# Mutating an antibody Fv against a strand and helix of HypA

This site on the bacterial hydrogenase maturation factor HypA posed a mixed chemical problem. An exposed strand offered backbone hydrogen bonds, while hydrophobic side chains lay among charged ones that are costly to take out of water.

Target sequence: MHEMSIAQSIVDIVEKEMASHGVEQLKAVNISVGKWAAVVPEQLAFCFSMLTADTNMAGATLSIREVPLGYTCSGCGAEFTAGEMSIVCPRCGDTHIDLTSGRELSIESIEVAD

Starting Fv: VH: QVQLQESGPGLVKPSETLSLTCTVSGGGASVGSGSWGWIRQPPGKGLEWIGSIYKGGITYYNPSLKSRVTISVDTSKNQFSLKMNSMTAADTAVYYCARLQRFISLSGPPYTEITFDYWGQGTLVTVSS VL: QSALTQPPSVSGAPGQRVAISCTGSSAYIGPRNSVHWYQQLPRTAPKLLIYGNKLRRSGVPDRFSGSQSGTSASLVITGLQPEDEADYFCQSYNESTGISVFGTGTKVTVL

The predicted pose of the binder on its target:
Amino acid sequence: MHEMSIAQSIVDIVEKEMASHGVEQLKAVNISVGKWAAVVPEQLAFCFSMLTADTNMAGATLSIREVPLGYTCSGCGAEFTAGEMSIVCPRCGDTHIDLTSGRELSIESIEVAD
Amino acid sequence: QVQLQESGPGLVKPSETLSLTCTVSGGGASVGSGSWGWIRQPPGKGLEWIGSIYKGGITYYNPSLKSRVTISVDTSKNQFSLKMNSMTAADTAVYYCARLQRFISLSGPPYTEITFDYWGQGTLVTVSS
Amino acid sequence: QSALTQPPSVSGAPGQRVAISCTGSSAYIGPRNSVHWYQQLPRTAPKLLIYGNKLRRSGVPDRFSGSQSGTSASLVITGLQPEDEADYFCQSYNESTGISVFGTGTKVTVL
């Protein structure tokens, strides 16, 4: 399962950081997930809870911040966001726009329960 | 939910020692399993961090106050306290106790962060001759 | 001298956007610092709003947002409401020294 593999990777990274910082109990993991990251947030949170249930991460929340689609126009340099796929710059009408955010899948921070 | 309540004298004479206590309650909270801090605010002015005590007893203090400040924990009373020596009129302020929330940033190379996620209501301490 | 400087006041009409800056040296706002934001309503204790530059605490409306760039951080309030009238403080923490510092504070006035 795609979300299970991703959740396992998150658990592995968080476990290493907990060990490095002497963290005994985890409160939360804060992640950012882009709108186009091909991840179902609810499914990812469920997988995380299953993988952590019998560990020192038990009860920790996977907090997910959704990142909207962000673009930069090659023609005028404008930066803008959109709720859906954009094909034109709203400032100058150029069609040479680059998606610059919205595909993120990254761990921002962990919160300690001590 | 964790609750914090400051207690202590509202009036202190110059050169005397301030002694404040913060009682931790609610949410099954144990003072020994958390990290705690003291922050003050002179009337009409901003916030000044005084110091913090971490789980395990390690303390850090504002360098400008370090020589005068001691923070300690009493697990038997579920309290932590502030002692500040040699009080002057400049020390007149509202004193807050707070719970530290530690988190580790992973968005780049890892580093530790501290916030104050629960605060007491504050207690005014006036230093008056 | 405060290590984190904020404008003393900002104002806006209901529905408008206001921004509060927080500036400091790289020892306080830099690659190994996040900025956290507190709201203090009149005669109450400060309340954590934003932490880690941009994470909202549970229950904080999404009209509050934060960011950091270089040695500066910003708290933005969109759709300004009368209940947003308060003092706002930034805060940072230096993990090398264990020192926490608060900004000078900004009074937000709703016109």

All structures here were predicted, and every change in binding was computed from them rather than measured. H: and L: mark the binder's heavy and light chains, and unprefixed residues belong to the target. Numbering runs sequentially along each chain, without an antibody scheme.

At the start, CDR-H3 ran along the target strand from Glu108 to Val112, and CDR-L2 lay over Asn30 and Arg65. Each step was compared with the incumbent, the best design so far.

## Step 1: H:p.Leu106Ala

Shortening this CDR-H3 leucine to alanine caused a large predicted loss. H:Leu106 had rested against Glu17 and Ile107 while its backbone paired with Glu108. The mutant could not be placed reliably, so lost packing was only an inferred cause. The starting design stayed.

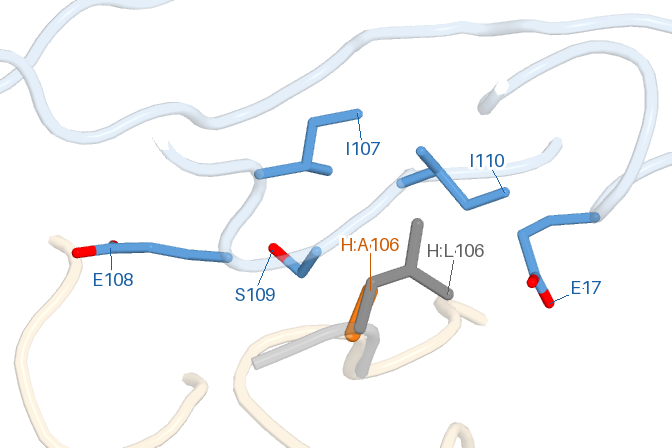
H:p.Leu106Ala near Glu17, Ile107 and Glu108, with the old side chain gray, the new one orange and target residues blue. Dashes in these pictures mark polar contacts in a single prediction; the text follows the consensus of the predictions, so the two can differ.

## Step 2: H:p.Arg102Phe + H:p.Asp117Thr

Phenylalanine and threonine at these CDR-H3 positions made a far poorer predicted binder, which was discarded. H:Arg102 had formed a salt bridge with Asp114, and H:Asp117 another with Lys27. Neutral replacements could supply neither, but no dependable complex emerged, and blame could not be divided.

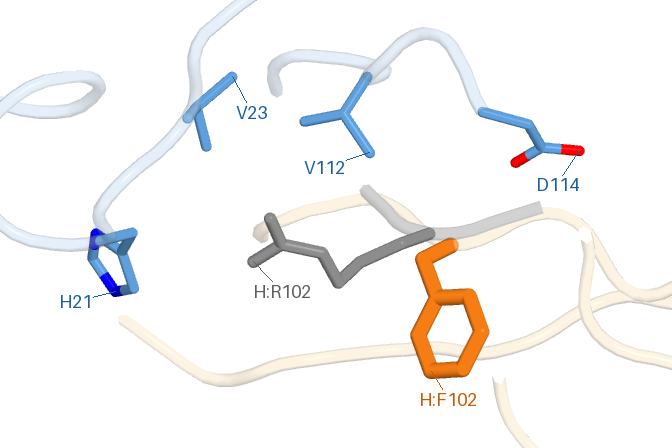
H:p.Arg102Phe beside His21, Val112 and Asp114.

## Step 3: L:p.Lys54Tyr + L:p.Leu55Phe

Tyrosine and phenylalanine in CDR-L2 brought a predicted gain, and both entered the incumbent. L:Tyr54 kept the lysine's packing against Arg65 without its like charge, although the salt bridge to Glu108 went. Where leucine had reached only Asn30, L:Phe55 also met Ile31, Arg65 and Glu108. Reduced repulsion, wider coverage or both may have helped.

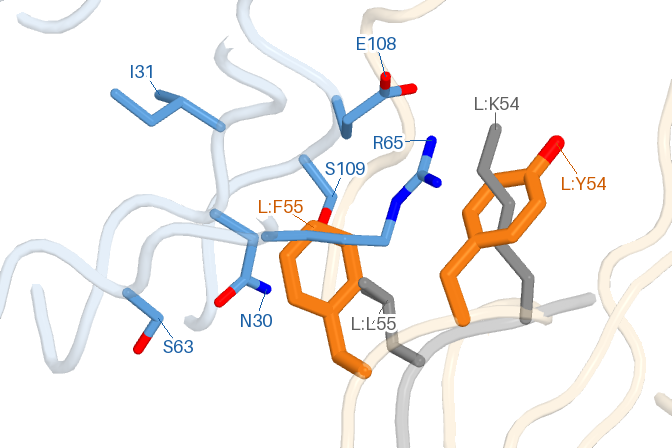
L:p.Lys54Tyr + L:p.Leu55Phe with Asn30, Ile31, Arg65 and Glu108.

## Step 4: H:p.Ile104Val + L:p.Phe55Leu

Valine in CDR-H3, with leucine restored in CDR-L2, gave a predicted loss and was dropped. H:Val104 retained isoleucine's contacts with His21 and Ile110, whereas L:Leu55 retreated to Asn30 alone. That suggested the missing ring mattered, though the smaller valine could have contributed.

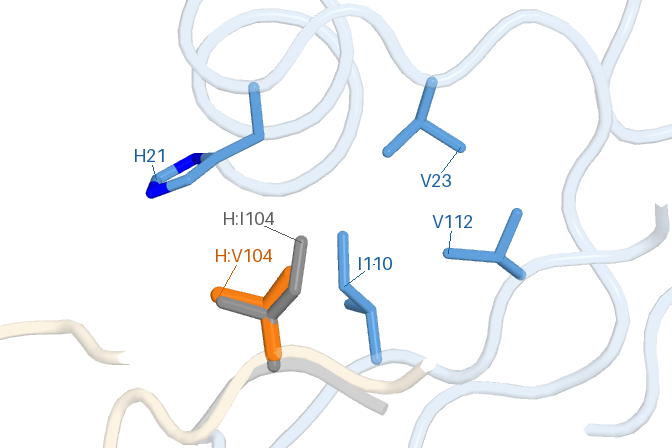
H:p.Ile104Val near His21 and Ile110.

## Step 5: H:p.Ser107Asn

Asparagine at this CDR-H3 position left predicted binding essentially unchanged, so serine remained. Both residues paired with the Glu108 backbone and lay against that residue. Asparagine added a hydrogen bond to it, which perhaps only replaced bonds to water.

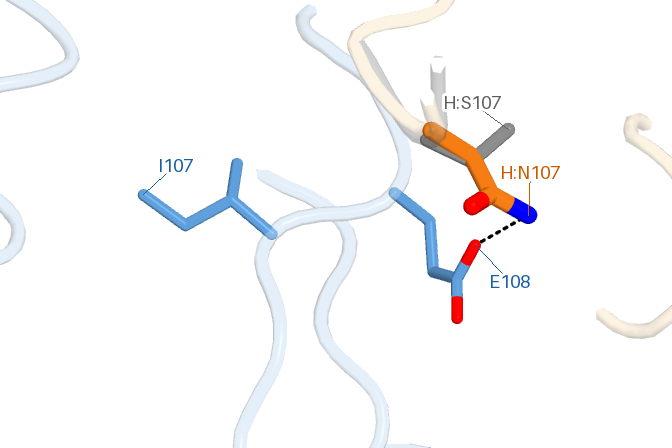
H:p.Ser107Asn alongside Ile107 and Glu108.

## Step 6: H:p.Gln101Tyr + H:p.Ser105Asn + L:p.Tyr51His

These three mutations yielded a poorer predicted binder, and none was kept. In CDR-H3, H:Tyr101 gained a hydrogen bond to Glu111 but lost glutamine's bonds to Lys27 and the Val112 backbone. H:Asn105 stayed peripheral, while the framework residue L:His51 kept a bond to Glu111 and added one to Asn30. Losing the glutamine was a plausible, unisolated cause.

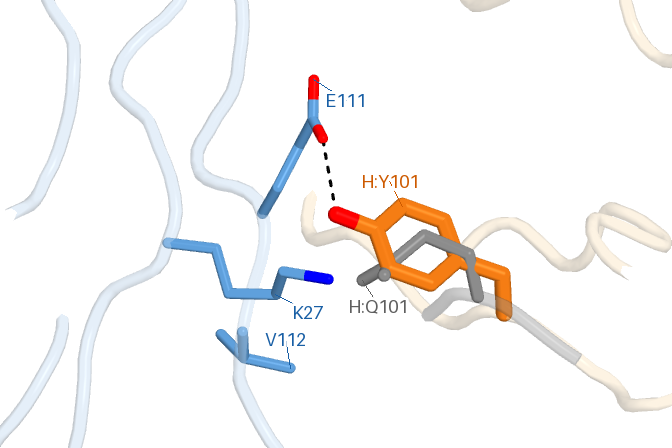
H:p.Gln101Tyr among Lys27, Glu111 and Val112.

## Step 7: H:p.Arg102Val + H:p.Ile104Ala

A large predicted loss followed this pairing of valine and alanine, and the incumbent held. The arginine had contacted Val112 and Asp114, and the isoleucine His21 and Ile110. Trimming both probably undermined the strand pairing, but the modelled complex was too uncertain to confirm that.

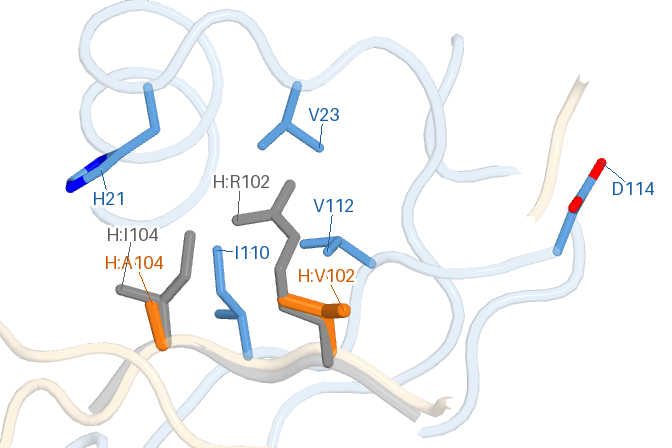
H:p.Arg102Val + H:p.Ile104Ala with His21, Ile110, Val112 and Asp114.

## Step 8: L:p.Phe55Trp

Tryptophan made a better predicted binder, which became the incumbent. Its larger ring system preserved phenylalanine's contacts and extended to Ser63 and Ile64, while neighbouring L:Tyr54 gained a hydrogen bond to Glu108. This single mutation supported the idea that a broad aromatic face suited these strands.

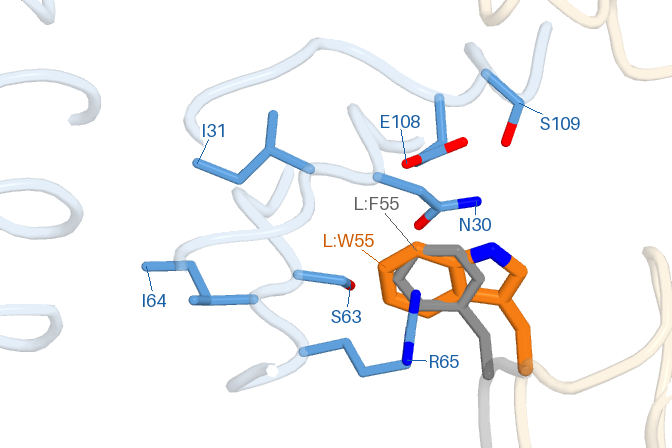
L:p.Phe55Trp with Asn30, Ile31, Ser63, Ile64 and Arg65.

## Step 9: H:p.Ser107Arg + H:p.Glu113Tyr + H:p.Asp117Lys

Together, these CDR-H3 mutations produced a predicted gain and were carried forward. H:Arg107 exchanged serine's backbone hydrogen bond for a salt bridge with Glu108. H:Tyr113 only grazed Ser109, where the glutamate had lacked any steady contact, and H:Lys117 sat near the like-charged Lys27. The new bridge, or a more positive loop facing an acidic strand, may have helped, but no mutation could be credited alone.

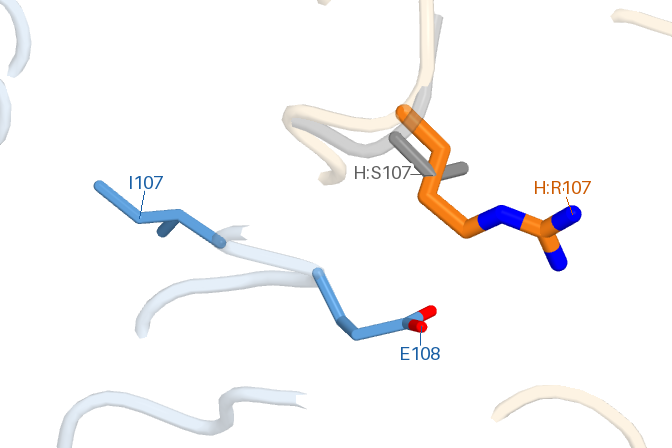
H:p.Ser107Arg beside Ile107 and Glu108.

## Step 10: H:p.Ile104Asn

Replacing this isoleucine with asparagine led to a large predicted loss, so isoleucine stayed. The backbone bond and packing with Ile110 survived, but contact with His21 and Val112 vanished, as did the bridge from H:Arg102 to Asp114. A polar amide apparently could not substitute for hydrocarbon between helix and strand.

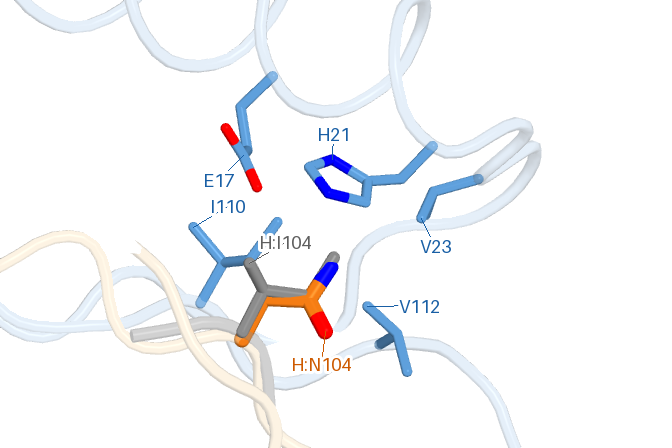
H:p.Ile104Asn among His21, Ile110 and Val112.

## Step 11: H:p.Arg102Ser

With serine replacing arginine, the Fv was a poorer predicted binder and was set aside. Serine maintained the backbone pairing and packing with Val112 but could not form the salt bridge to Asp114. H:Arg99 picked up that partner, apparently without fully compensating.

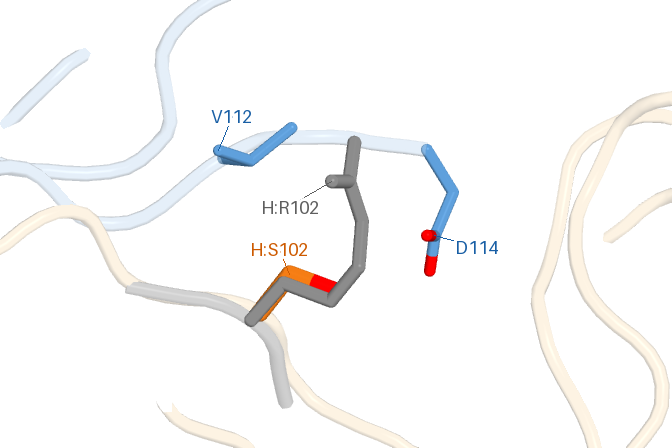
H:p.Arg102Ser next to Val112 and Asp114.

## Step 12: H:p.Lys55Tyr + H:p.Leu106Asn

This tyrosine and asparagine pair incurred a large predicted loss and was not retained. In CDR-H2, H:Tyr55 settled against Asp114, which lysine had scarcely reached. H:Asn106 hydrogen-bonded to Glu17 but let go of Ile107. Taken with the alanine result, this suggested a need for hydrophobic bulk at H:106, although the tyrosine's share was unknown.

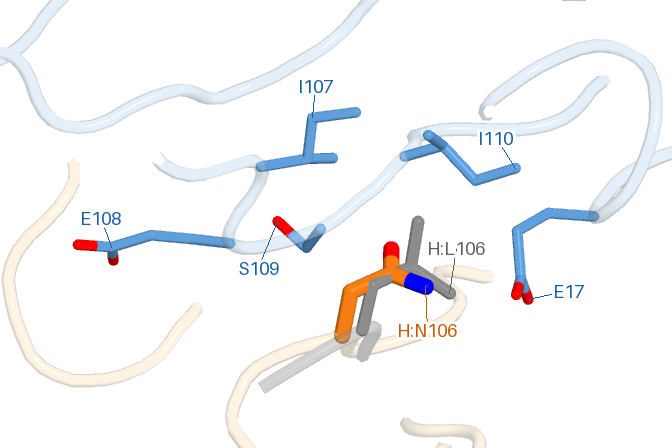
H:p.Leu106Asn near Glu17, Ile107 and Glu108.

## Step 13: H:p.Gln101Met + H:p.Pro110Ile

Methionine and isoleucine in CDR-H3 resulted in a predicted loss, leaving the incumbent in place. H:Met101 lay against Lys27 and Glu111 without glutamine's hydrogen bonds. H:Ile110 merely brushed the helix where proline had packed against His21. Either change could have been responsible, and H:Ile104 and H:Leu106 also lost some packing.

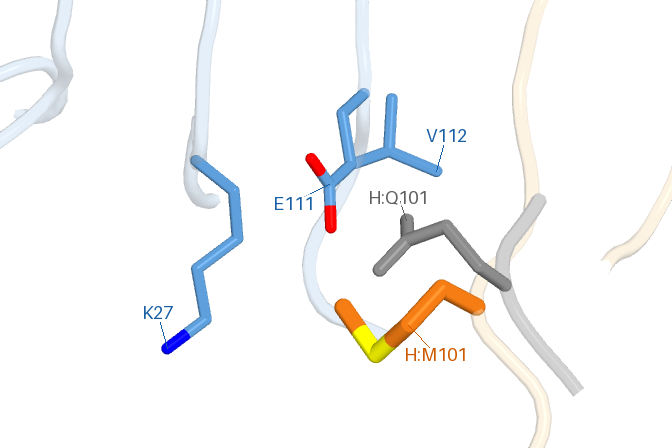
H:p.Gln101Met with Lys27, Glu111 and Val112.

## Step 14: H:p.Ile104Leu + H:p.Arg107His

The leucine and histidine variant was a poorer predicted binder and went no further. H:Leu104 still met His21 and Ile110 but missed Val112. H:His107 made hydrogen bonds to Glu108 in place of the salt bridge. Altered branching, lost charge or both may have mattered.

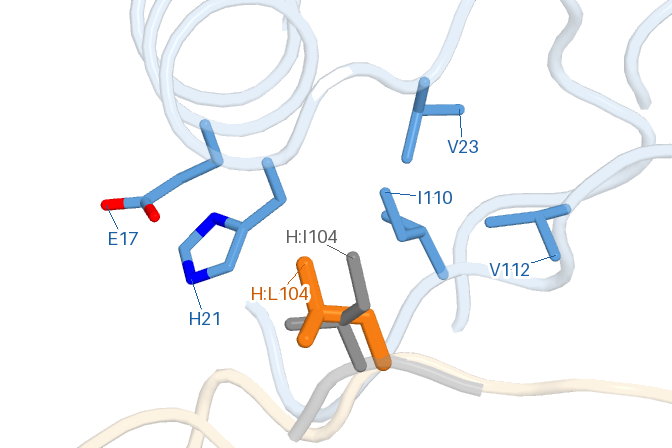
H:p.Ile104Leu beside His21, Ile110 and Val112.

## Step 15: H:p.Phe103His

Histidine at this CDR-H3 position was about neutral for predicted binding, so phenylalanine was retained. Either ring leaned on Glu111, suggesting that the position tolerated some polarity. Elsewhere, new contacts with Asp114 accompanied the loss of the bond from H:Gln101 to Lys27.

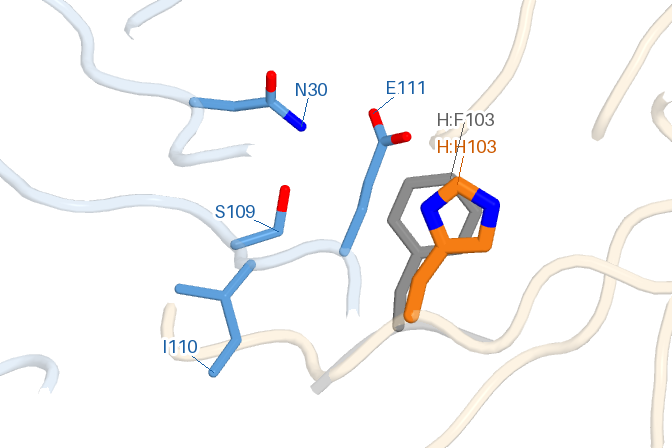
H:p.Phe103His near Asn30, Ser109 and Glu111.

## Step 16: H:p.Leu106Met + L:p.Tyr51Leu

Methionine in CDR-H3 and leucine in the light framework made no appreciable predicted difference, and neither was adopted. H:Met106 preserved packing with Glu17 and Ile107 and added Ile110, while L:Leu51 gave up tyrosine's hydrogen bond to Glu111. Both may have been tolerated, or their effects may have cancelled.

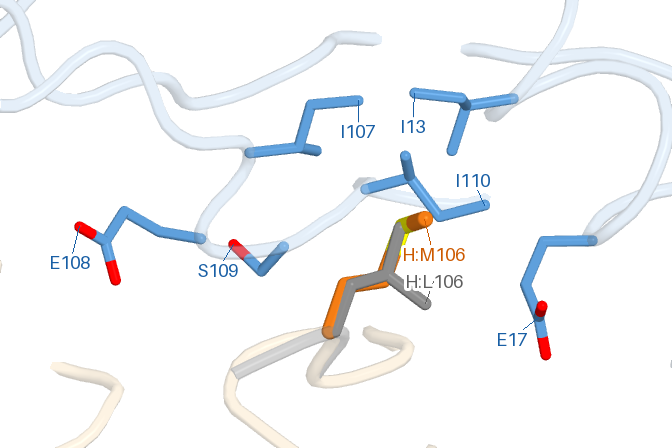
H:p.Leu106Met with Glu17, Ile107 and Ile110.

## The resulting design

The overall best was the incumbent from step 9, a far better predicted binder than the start. It carried H:p.Ser107Arg + H:p.Glu113Tyr + H:p.Asp117Lys + L:p.Lys54Tyr + L:p.Leu55Trp.

Final Fv: VH: QVQLQESGPGLVKPSETLSLTCTVSGGGASVGSGSWGWIRQPPGKGLEWIGSIYKGGITYYNPSLKSRVTISVDTSKNQFSLKMNSMTAADTAVYYCARLQRFISLRGPPYTYITFKYWGQGTLVTVSS VL: QSALTQPPSVSGAPGQRVAISCTGSSAYIGPRNSVHWYQQLPRTAPKLLIYGNYWRRSGVPDRFSGSQSGTSASLVITGLQPEDEADYFCQSYNESTGISVFGTGTKVTVL

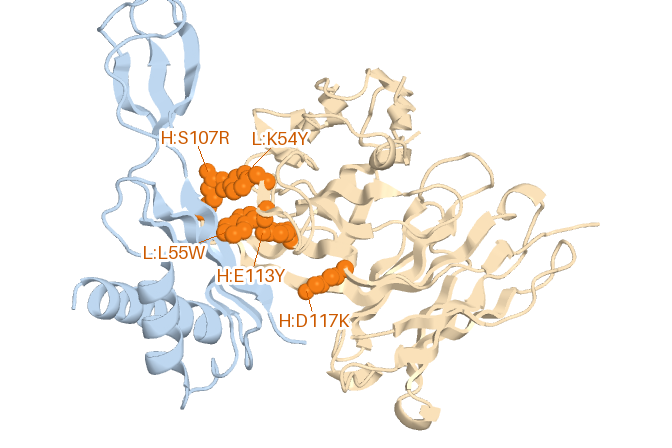
The whole final complex, with the target pale blue, the binder pale orange and side chains that differ from the start as orange spheres.

## What this target wants from a binder

The predictions favored a CDR-H3 whose backbone paired with Glu108, Ile110 and Val112, supported by hydrophobic side chains between strand and helix: isoleucine at H:104 and leucine, or possibly methionine, at H:106. They also favored arginine at H:102 for Asp114 and a broad aromatic at L:55, where tryptophan did best.

Support for a hydrogen-bonding glutamine at H:101, arginine at H:107 and tyrosine at L:54 came only from combined mutations. H:103 accepted either ring tried.

The predictions argued against small or polar residues at H:104 and H:106, and against removing the charge at H:102. An extra hydrogen bond alone was no assurance of a predicted gain.